The starting design is an 86-residue minibinder that sits against a largely helical surface of its target, a DUF4124 domain-containing protein from Pseudomonas.

Target sequence: MQIGKQVWLLLALLGASTAQAELYRYVSQHGVVVLDSQGVPPEYVGRGYEVLDADGRVLRVVPPAPTAEELRQRAEAQRQAEADAQLRQRYASVADLEQTRRQRLRDLDALLAMAQANLQGVQGQMRARERQAAERQRAGQAVQPGLLEQLESMAGDQRRLEADLQRLQAQRTALEAEFARDRARLVELAGREG

Starting binder sequence: MSKEEKMEEKLKELEKIIEELKKKGLDKPLIAYLEYGLLATRRANKNGKDVEKYYKELKEFIKIFAKGPPWEYMEEYYEFLDEIQS

Here is the predicted structure of the unmutated complex.
């Protein structure tokens, strides 16, 4: 069994302070109990201490400061509790969440369908211009002036619409992942309520 | 090396050829058509489609576009794009 601590008392110092009845009791770095009428040194305040009256009665106990790990755990627990509360406020049930999910996906899929239709329209216009150029080329004629500028502009529109489709698909994927996480958490919270 | 990874190396070679055509001054809309064909082929390859046929066809279209205006071949080029994306 390890021999733990050395304990000693500095009671003689207490008799010199006639105006003050409070004593501060703390444990030094080496495990020694210290009594001090002047307070706790700043380097020991975080370890906790006791305040005593002149008779040695404990007036109050100041607990140790939380460790960095304890603060991280408390902060994470608080973030989770806040997220849980917001989730329950947002969705009354898993069924409510699923209905909201379906509506949000329907709206997003409508935007995707619209972007797809617009892309098909631009592509059709480009094909029409290119067919005209092909007919002229087969006839030995130059294509009309301005064709390449028109095609360049429509190719730009096509690239923008393709980027929109990619962005909307990424949004859809992210939304599905978010609902999947929220659903799992709601089920977990419901299982805790017993 | 997977079949997909070997094909991606081949597609990177075509990408370099298209970039050289751009530096040589091939018209911007012609470059855009070729870049779109490469993108479509790359997407199909990443989605697990066997694109060996389309890679070979894209190589031939690059040669066609490089020789002069490709207008007589555009119907065939759009059929090629539709098949890749189907």
């Amino acid at each position: 069994m390890q021999i733990g601590k050395q304990v000693w008392l500095l009671l003689a110092l207490l008799g010199a302070s006639t105006a003050q009845a409070e004593l501060y009791r703390y444990v030094s770095q080496h495990g020694v109990v210290v009594l001090d009428s002047q307070g706790v040194p700043p380097e020991y305040v975080g370890r906790g201490y006791e305040v005593l009256d002149a008779d040695g009665r404990v007036l109050r106990v100041v607990p140790p400061a939380p460790t960095a790990e304890e603060l991280r755990q408390r902060a994470e627990a608080q973030r989770q509790a806040e997220a849980d509360a917001q989730l329950r406020q947002r969705y009354a049930s898993v069924a409510d969440l699923e209905q909201t999910r379906r509506q949000r996906l329907r709206d997003l899929d409508a935007l995707l369908a619209m972007a797809q239709a617009n892309l098909q329209g631009v592509q059709g216009q480009m094909r029409a211009r290119e067919r005209q150029a092909a007919e002229r080329q087969r006839a030995g004629q130059a294509v009309q002036p301005g064709l390449l500028e028109q095609l360049e502009s429509m190719a730009g529109d096509q690239r923008r619409l393709e980027a929109d489709l990619q962005r909307l698909q990424a949004q859809r994927t992210a939304l599905e992942a978010e609902f999947a996480r929220d659903r799992a958490r709601l089920v977990e919270l419901a299982g805790r309520e017993g | 090396m997977s079949k997909e990874e070997k094909m991606e190396e081949k597609l990177k070679e075509l990408e370099k050829i298209i970039e050289e055509l751009k530096k040589k001054g091939l018209d911007k809309p012609l470059i855009a058509y070729l870049e779109y064909g490469l993108l479509a082929t790359r997407r199909a390859n990443k989605n697990g489609k066997d694109v060996e046929k389309y890679y070979k066809e894209l190589k031939e279209f690059i040669k066609i576009f490089a020789k002069g205006p490709p207008w007589e071949y555009m119907e065939e080029y759009y059929e090629f794009l539709d098949e890749i994306q189907s």

The binder's second and fourth helices do most of the work. On helix 2, P29 rests against target L148, L151 and E152, while binder Y33 and Y36 hydrogen-bond to target E130 and E162, respectively. On helix 4, W71 lies across a patch that includes target A133, A134, V143, L148 and L151, and binder D82 forms a salt bridge with target R127. All complexes here are modeled, so every binding outcome is a prediction rather than a measurement.

Q: What does D27E+Y33Q do to the starting design?

A: It comes out ahead in the prediction. Loop residue 27 keeps touching target L148. The smaller Q33 gives up tyrosine's hydrogen bond to target E130 and most of its packing, while binder Y36 gains a hydrogen bond to target Q123 and contact with target Q158. Helix 2 may be settling more favorably, though neither mutation is tested alone. Both carry forward into the template, the best design so far, on which each new trial is built.

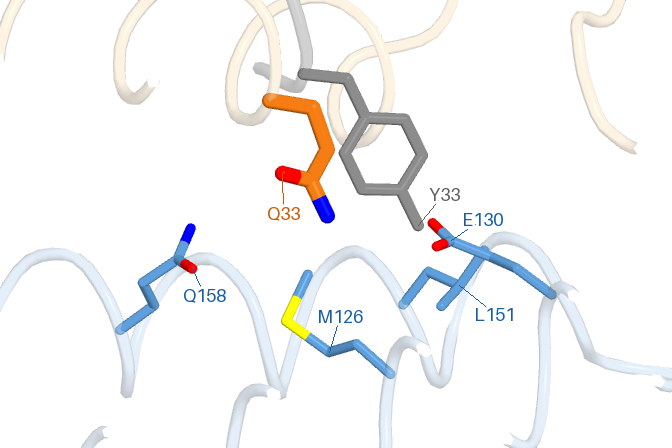
Y33Q is shown near target M126, E130, L151 and Q158, with the old side chain gray, the new one orange and target residues blue. These views use one predicted model apiece and draw its polar contacts as dashes; a bond that most other predictions lack is treated as absent in the text.

Q: How does E35W+R43K compare with the template?

A: It is a large predicted loss. On helix 2, E35 has no consistent partner, whereas R43 forms a salt bridge with target E162. The variant cannot be placed reliably on the target. Lysine's shorter reach or tryptophan's bulk could be responsible.

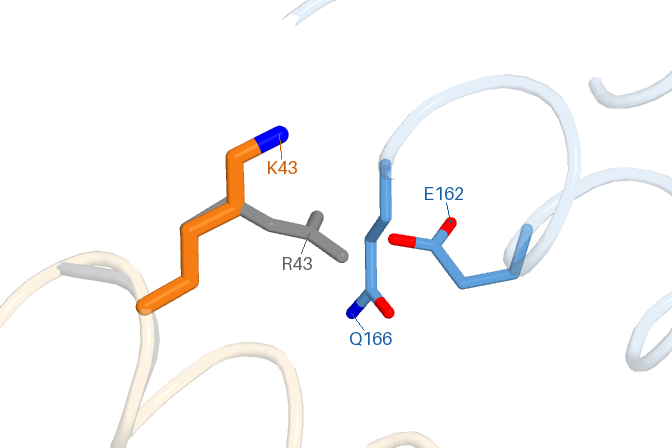
R43K is overlaid on the template's pose beside target E162 and Q166.

Q: What happens with E75K?

A: The design falls far behind in the prediction. In the template, E75 on helix 4 forms salt bridges with target R127 and R131. Lysine would face those arginines with a like charge, which plausibly explains why no dependable binding arrangement emerges.

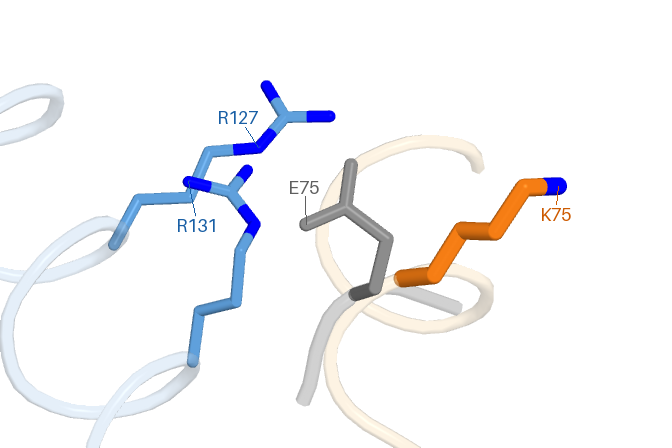
E75K is overlaid on the template's pose beside target R127 and R131.

Q: What about E72D, which keeps the charge?

A: The predicted loss is large. E72 on helix 4 only grazes target A134 and R138, yet shortening it by a carbon leaves the binder's placement uncertain. The contacts do not explain this result.

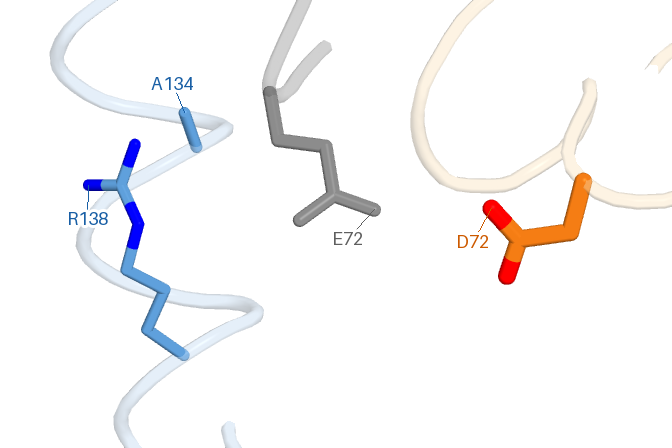
E72D appears on the template's pose near target A134 and R138.

Q: How does E35L+E75H fare?

A: It comes out far behind in the prediction, without a convincing docked position. Binder E35 has no steady contact to lose, but mostly neutral histidine cannot replace the salt bridges from binder E75 to target R127 and R131. Together with E75K, this suggests that position 75 needs an acid, although E35L may contribute.

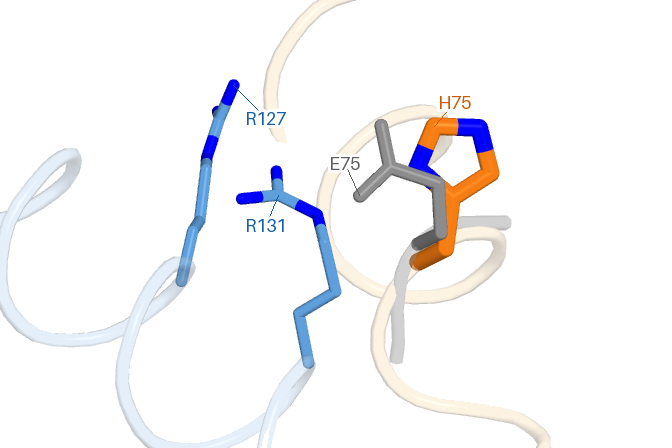
E75H is shown with target R127 and R131.

Q: What follows from P29V+W71M?

A: A large predicted loss follows. Binder P29 and W71 both cover target L148 and L151, and the tryptophan extends over target A133, A134 and L147. The variant has no reliable fit. Flexible methionine may be a poor substitute for that broad ring, but its effect cannot be separated from valine's.

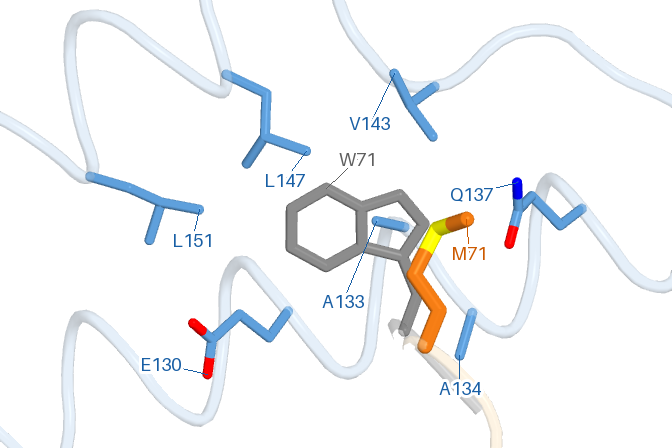
W71M is overlaid on the template's pose among target E130, A133, A134, Q137, V143, L147 and L151.

Q: And P29L alone?

A: This is a predicted gain. Leucine keeps contact with target L151 and E152 while leaving target L148. Farther along helix 2, Q33 gains a hydrogen bond to target Q158 and binder Y36 reaches target L119, although binder K28 loses its salt bridge to target E152. The benefit may come from a small shift of the helix. P29L joins the template.

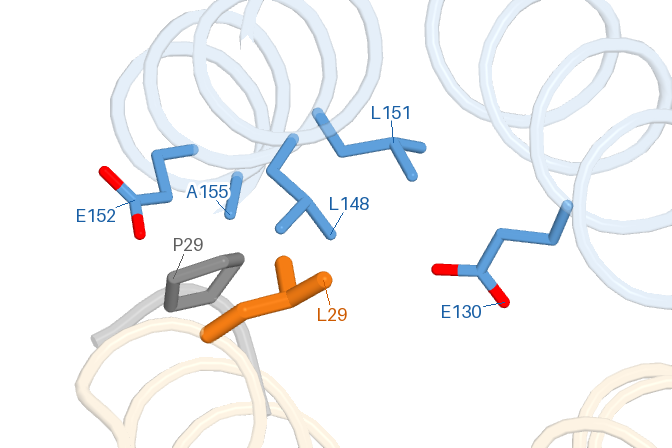
P29L is shown with target E130, L148, L151, E152 and A155.

Q: Where does L39K+E72I land?

A: It lands behind the template in the prediction. Binder I72 gains packing and backbone hydrogen bonds with target Q137 and R138. On helix 2, however, K39 loses leucine's contacts with target R159 and E162, and binder E35 loses a salt bridge to that arginine. A positive charge near target R159 may cost more than the new contacts return.

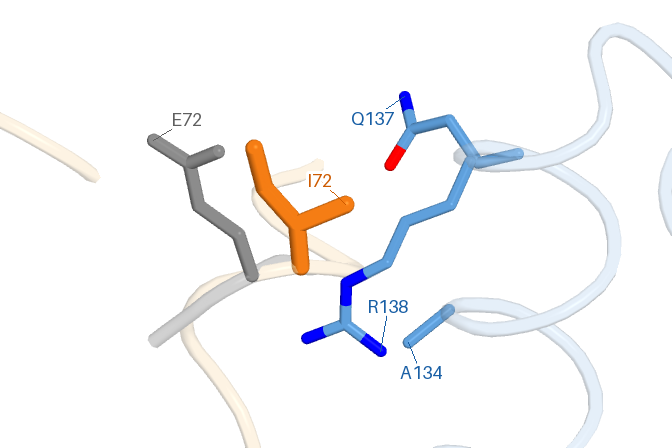
E72I is shown beside target A134, Q137 and R138.

Q: What is the effect of Y36L+D82Y?

A: The pair brings a large predicted loss. Binder Y36 lies against target L119, Q158 and E162 and hydrogen-bonds to target Q123, while binder D82 pairs with target R127. The mutations remove both the hydrogen-bonding ring and the charge, and no trustworthy placement remains. Either change could matter.

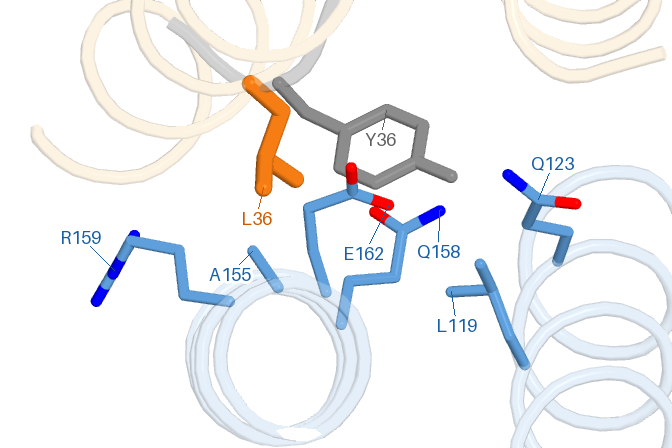
Y36L is shown among target L119, Q123, A155, Q158, R159 and E162.

Q: How does K28Y+Y36L do?

A: It also finishes far behind in the prediction, with its position unresolved. Binder K28 only brushes target E152 in this template. Because Y36L recurs from the previous trial, losing tyrosine's ring and hydroxyl is a likely cause, though that mutation is not isolated.

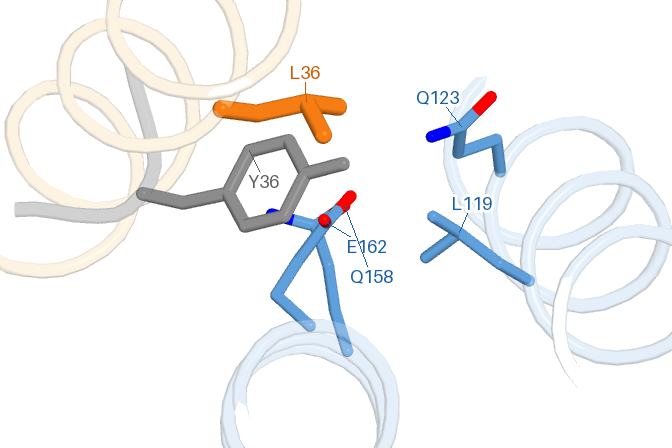
Y36L is shown with target L119, Q123, Q158 and E162.

Q: What does Q33I change?

A: It produces a predicted loss. Binder Q33 hydrogen-bonds to target Q158, whereas isoleucine has no polar side-chain group and scarcely reaches target E130. The swap appears to surrender a bond without adding useful packing.

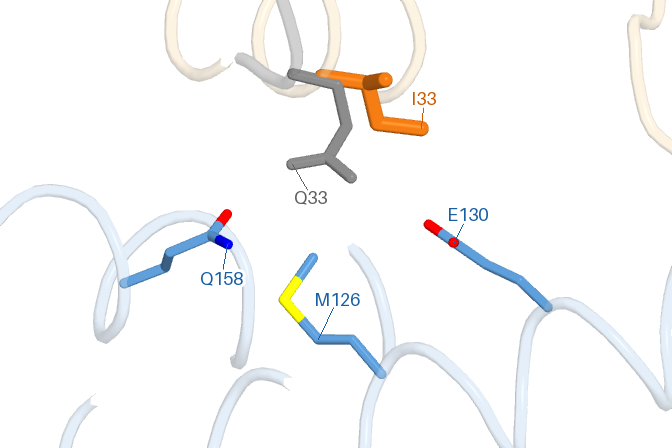
Q33I is shown near target M126, E130 and Q158.

Q: What comes of Y36W+L39T?

A: The prediction puts it far behind, with no well-defined complex. Tryptophan is aromatic but bulkier, and lacks the hydroxyl that tyrosine offers target Q123. Threonine is shorter and more polar than the leucine lying against target R159 and E162. Either could upset the fit of helix 2.

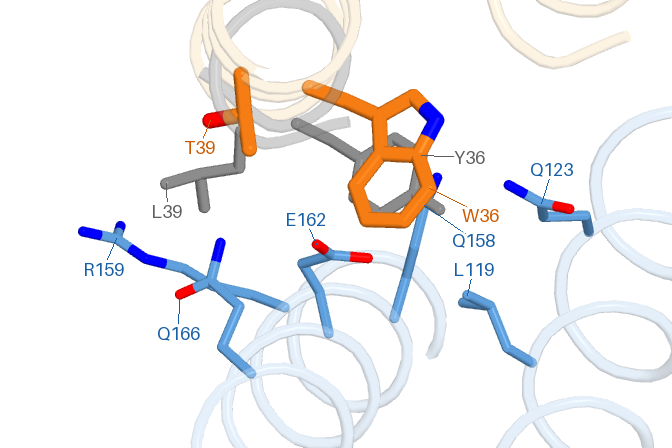
Y36W+L39T is shown with target L119, Q123, Q158, R159, E162 and Q166.

Q: How does A40L+Y78N compare?

A: It is a large predicted gain. Position 40 on helix 2 only skims target E162, before and after. On helix 4, the smaller N78 retains contact with target R127 and the hydrogen bond to target E130. Elsewhere, binder Y36 gains a hydrogen bond to target E162, while binder E35 loses its salt bridge to target R159. These modest changes do not explain the size of the gain. Both mutations enter the template.

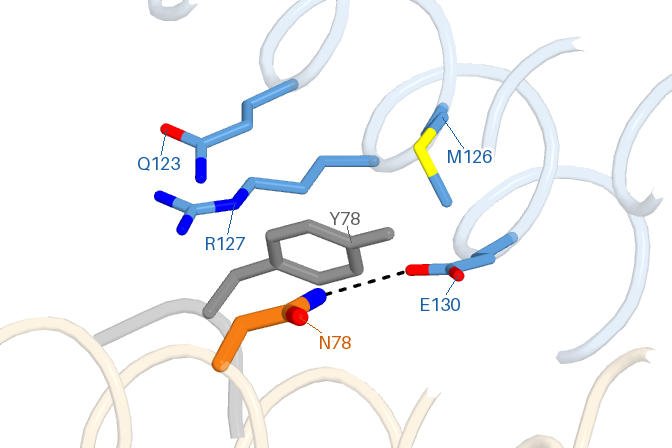
Y78N is shown beside target Q123, M126, R127 and E130.

Q: What happens with E35R+Y36R?

A: The design comes out behind in the prediction. Binder R36 forms a salt bridge with target E162 but lacks tyrosine's hydrogen bond to target Q123, and binder R35 finds no lasting partner. Binder R43 loses its own bridge to target E162, so the arginines may be competing.

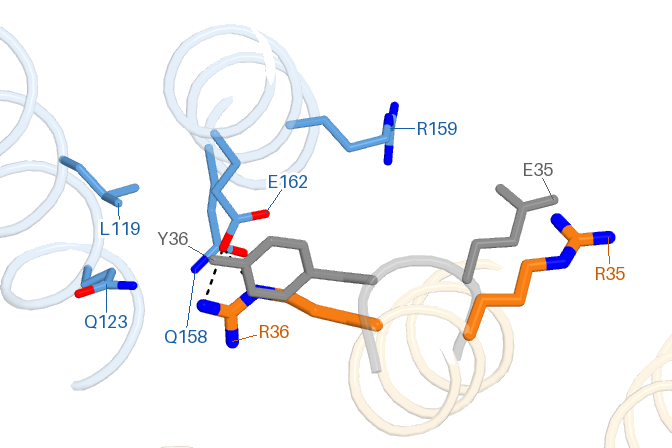
E35R+Y36R is shown with target L119, Q123, Q158, R159 and E162.

Q: And Y36R by itself?

A: That too is a predicted loss. The salt bridge to target E162 forms again, and the bond to target Q123 again disappears, as does the one from binder Q33 to target Q158. Added charge apparently cannot replace tyrosine's shape and hydrogen bonding, a reading consistent with the leucine and tryptophan variants.

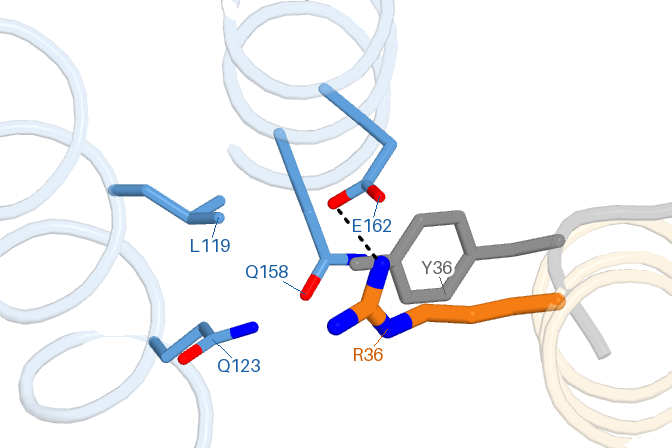
Y36R is shown near target L119, Q123, Q158 and E162.

Q: Where does L29P+Q33R stand?

A: It is about level with the template in the prediction. Restored proline touches target L148 and E152 as well as target L151. Binder R33 keeps the hydrogen bond to target Q158, lies against target M126 and forms a salt bridge with target E130. The added contacts bring no clear advantage, and the template stays.

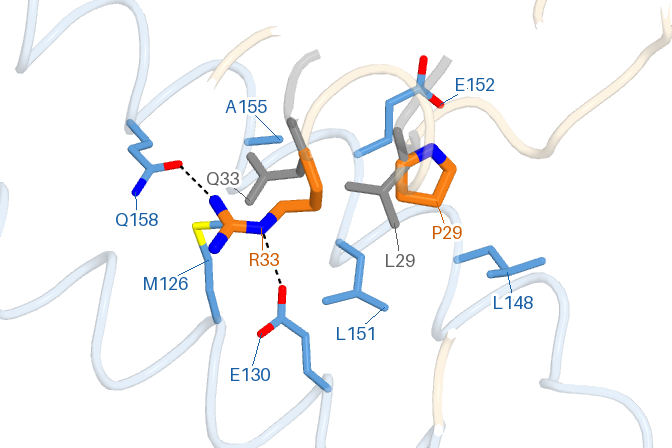
L29P+Q33R is shown with target M126, E130, L148, L151, E152, A155 and Q158.

Q: What about L29P+Q85K?

A: This pair comes out ahead in the prediction. Proline again spans target L148, L151 and E152. On helix 4, K85 turns glutamine's glancing contact with target E162 into a salt bridge. That pairing is a plausible source of the gain, since leucine is favored over proline when position 29 changes alone, but Q85K is not tested separately. Both mutations are kept.

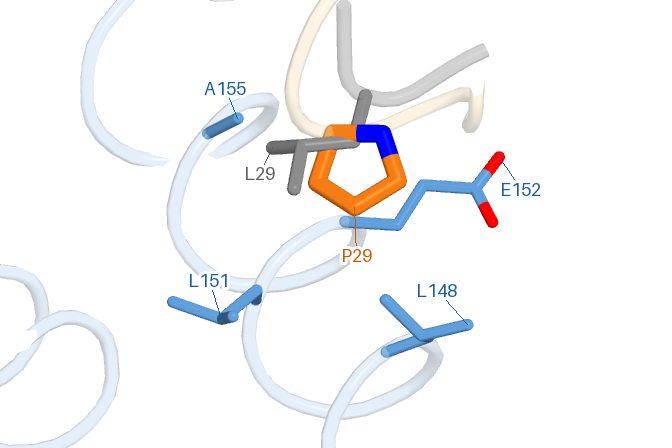
L29P is shown beside target L148, L151, E152 and A155.

Q: What does P70G+K85Q do?

A: It causes a large predicted loss, leaving no credible bound position. K85Q removes the charge that pairs with target E162, yet earlier templates dock with glutamine there. Binder P70 hardly meets target Q137, so its role may be to stiffen helix 4 next to binder W71, which flexible glycine would do poorly.

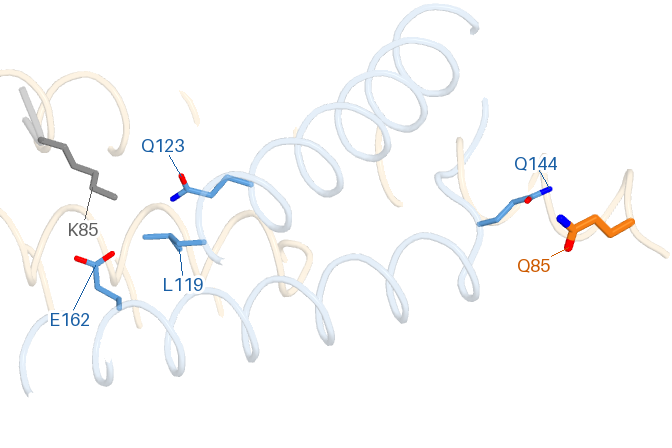
K85Q is overlaid on the template's pose with target L119, Q123, Q144 and E162.

The best design overall carries D27E+Y33Q+A40L+Y78N+Q85K, with position 29 back at proline. It comes out far ahead of the start in the prediction, and its interface is modeled with confidence.

Final binder sequence: MSKEEKMEEKLKELEKIIEELKKKGLEKPLIAQLEYGLLLTRRANKNGKDVEKYYKELKEFIKIFAKGPPWEYMEEYNEFLDEIKS

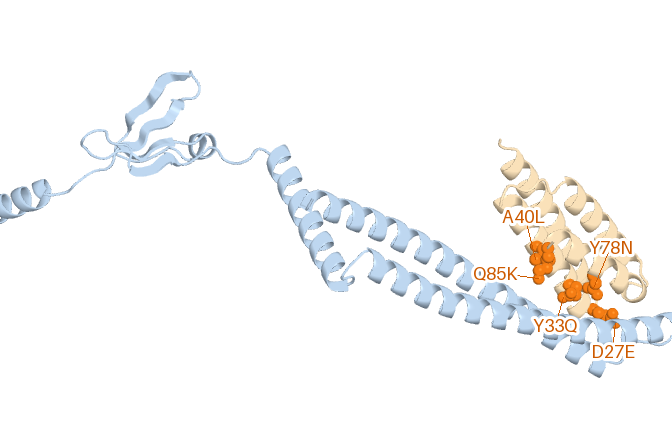
The whole final complex is shown with the target pale blue, the binder pale orange and side chains that differ from the start as orange spheres.

For this target, the predictions favor a hydrophobic anchor accompanied by matched polar contacts. Binder W71 supplies a broad ring for the patch around target A133, A134, L148 and L151, with proline or leucine at binder position 29 alongside. On helix 2, they favor tyrosine at 36 to bond with target Q123 and E162, glutamine or arginine at 33 to reach target Q158, and leucine at 39 against target R159. Binder N78, bonding to target E130, is favored in combination with binder L40.

The preferred charges complement the target's: acids at binder positions 75 and 82 near target R127 and R131, and bases at binder positions 43 and 85 facing target E162. The predictions argue against reversing the charge of binder E75, shortening binder E72 to aspartate, putting isoleucine at binder position 33 or replacing binder Y36. Changes to binder L39, R43, P70, W71 and D82 also look risky, though that evidence comes only from paired mutations.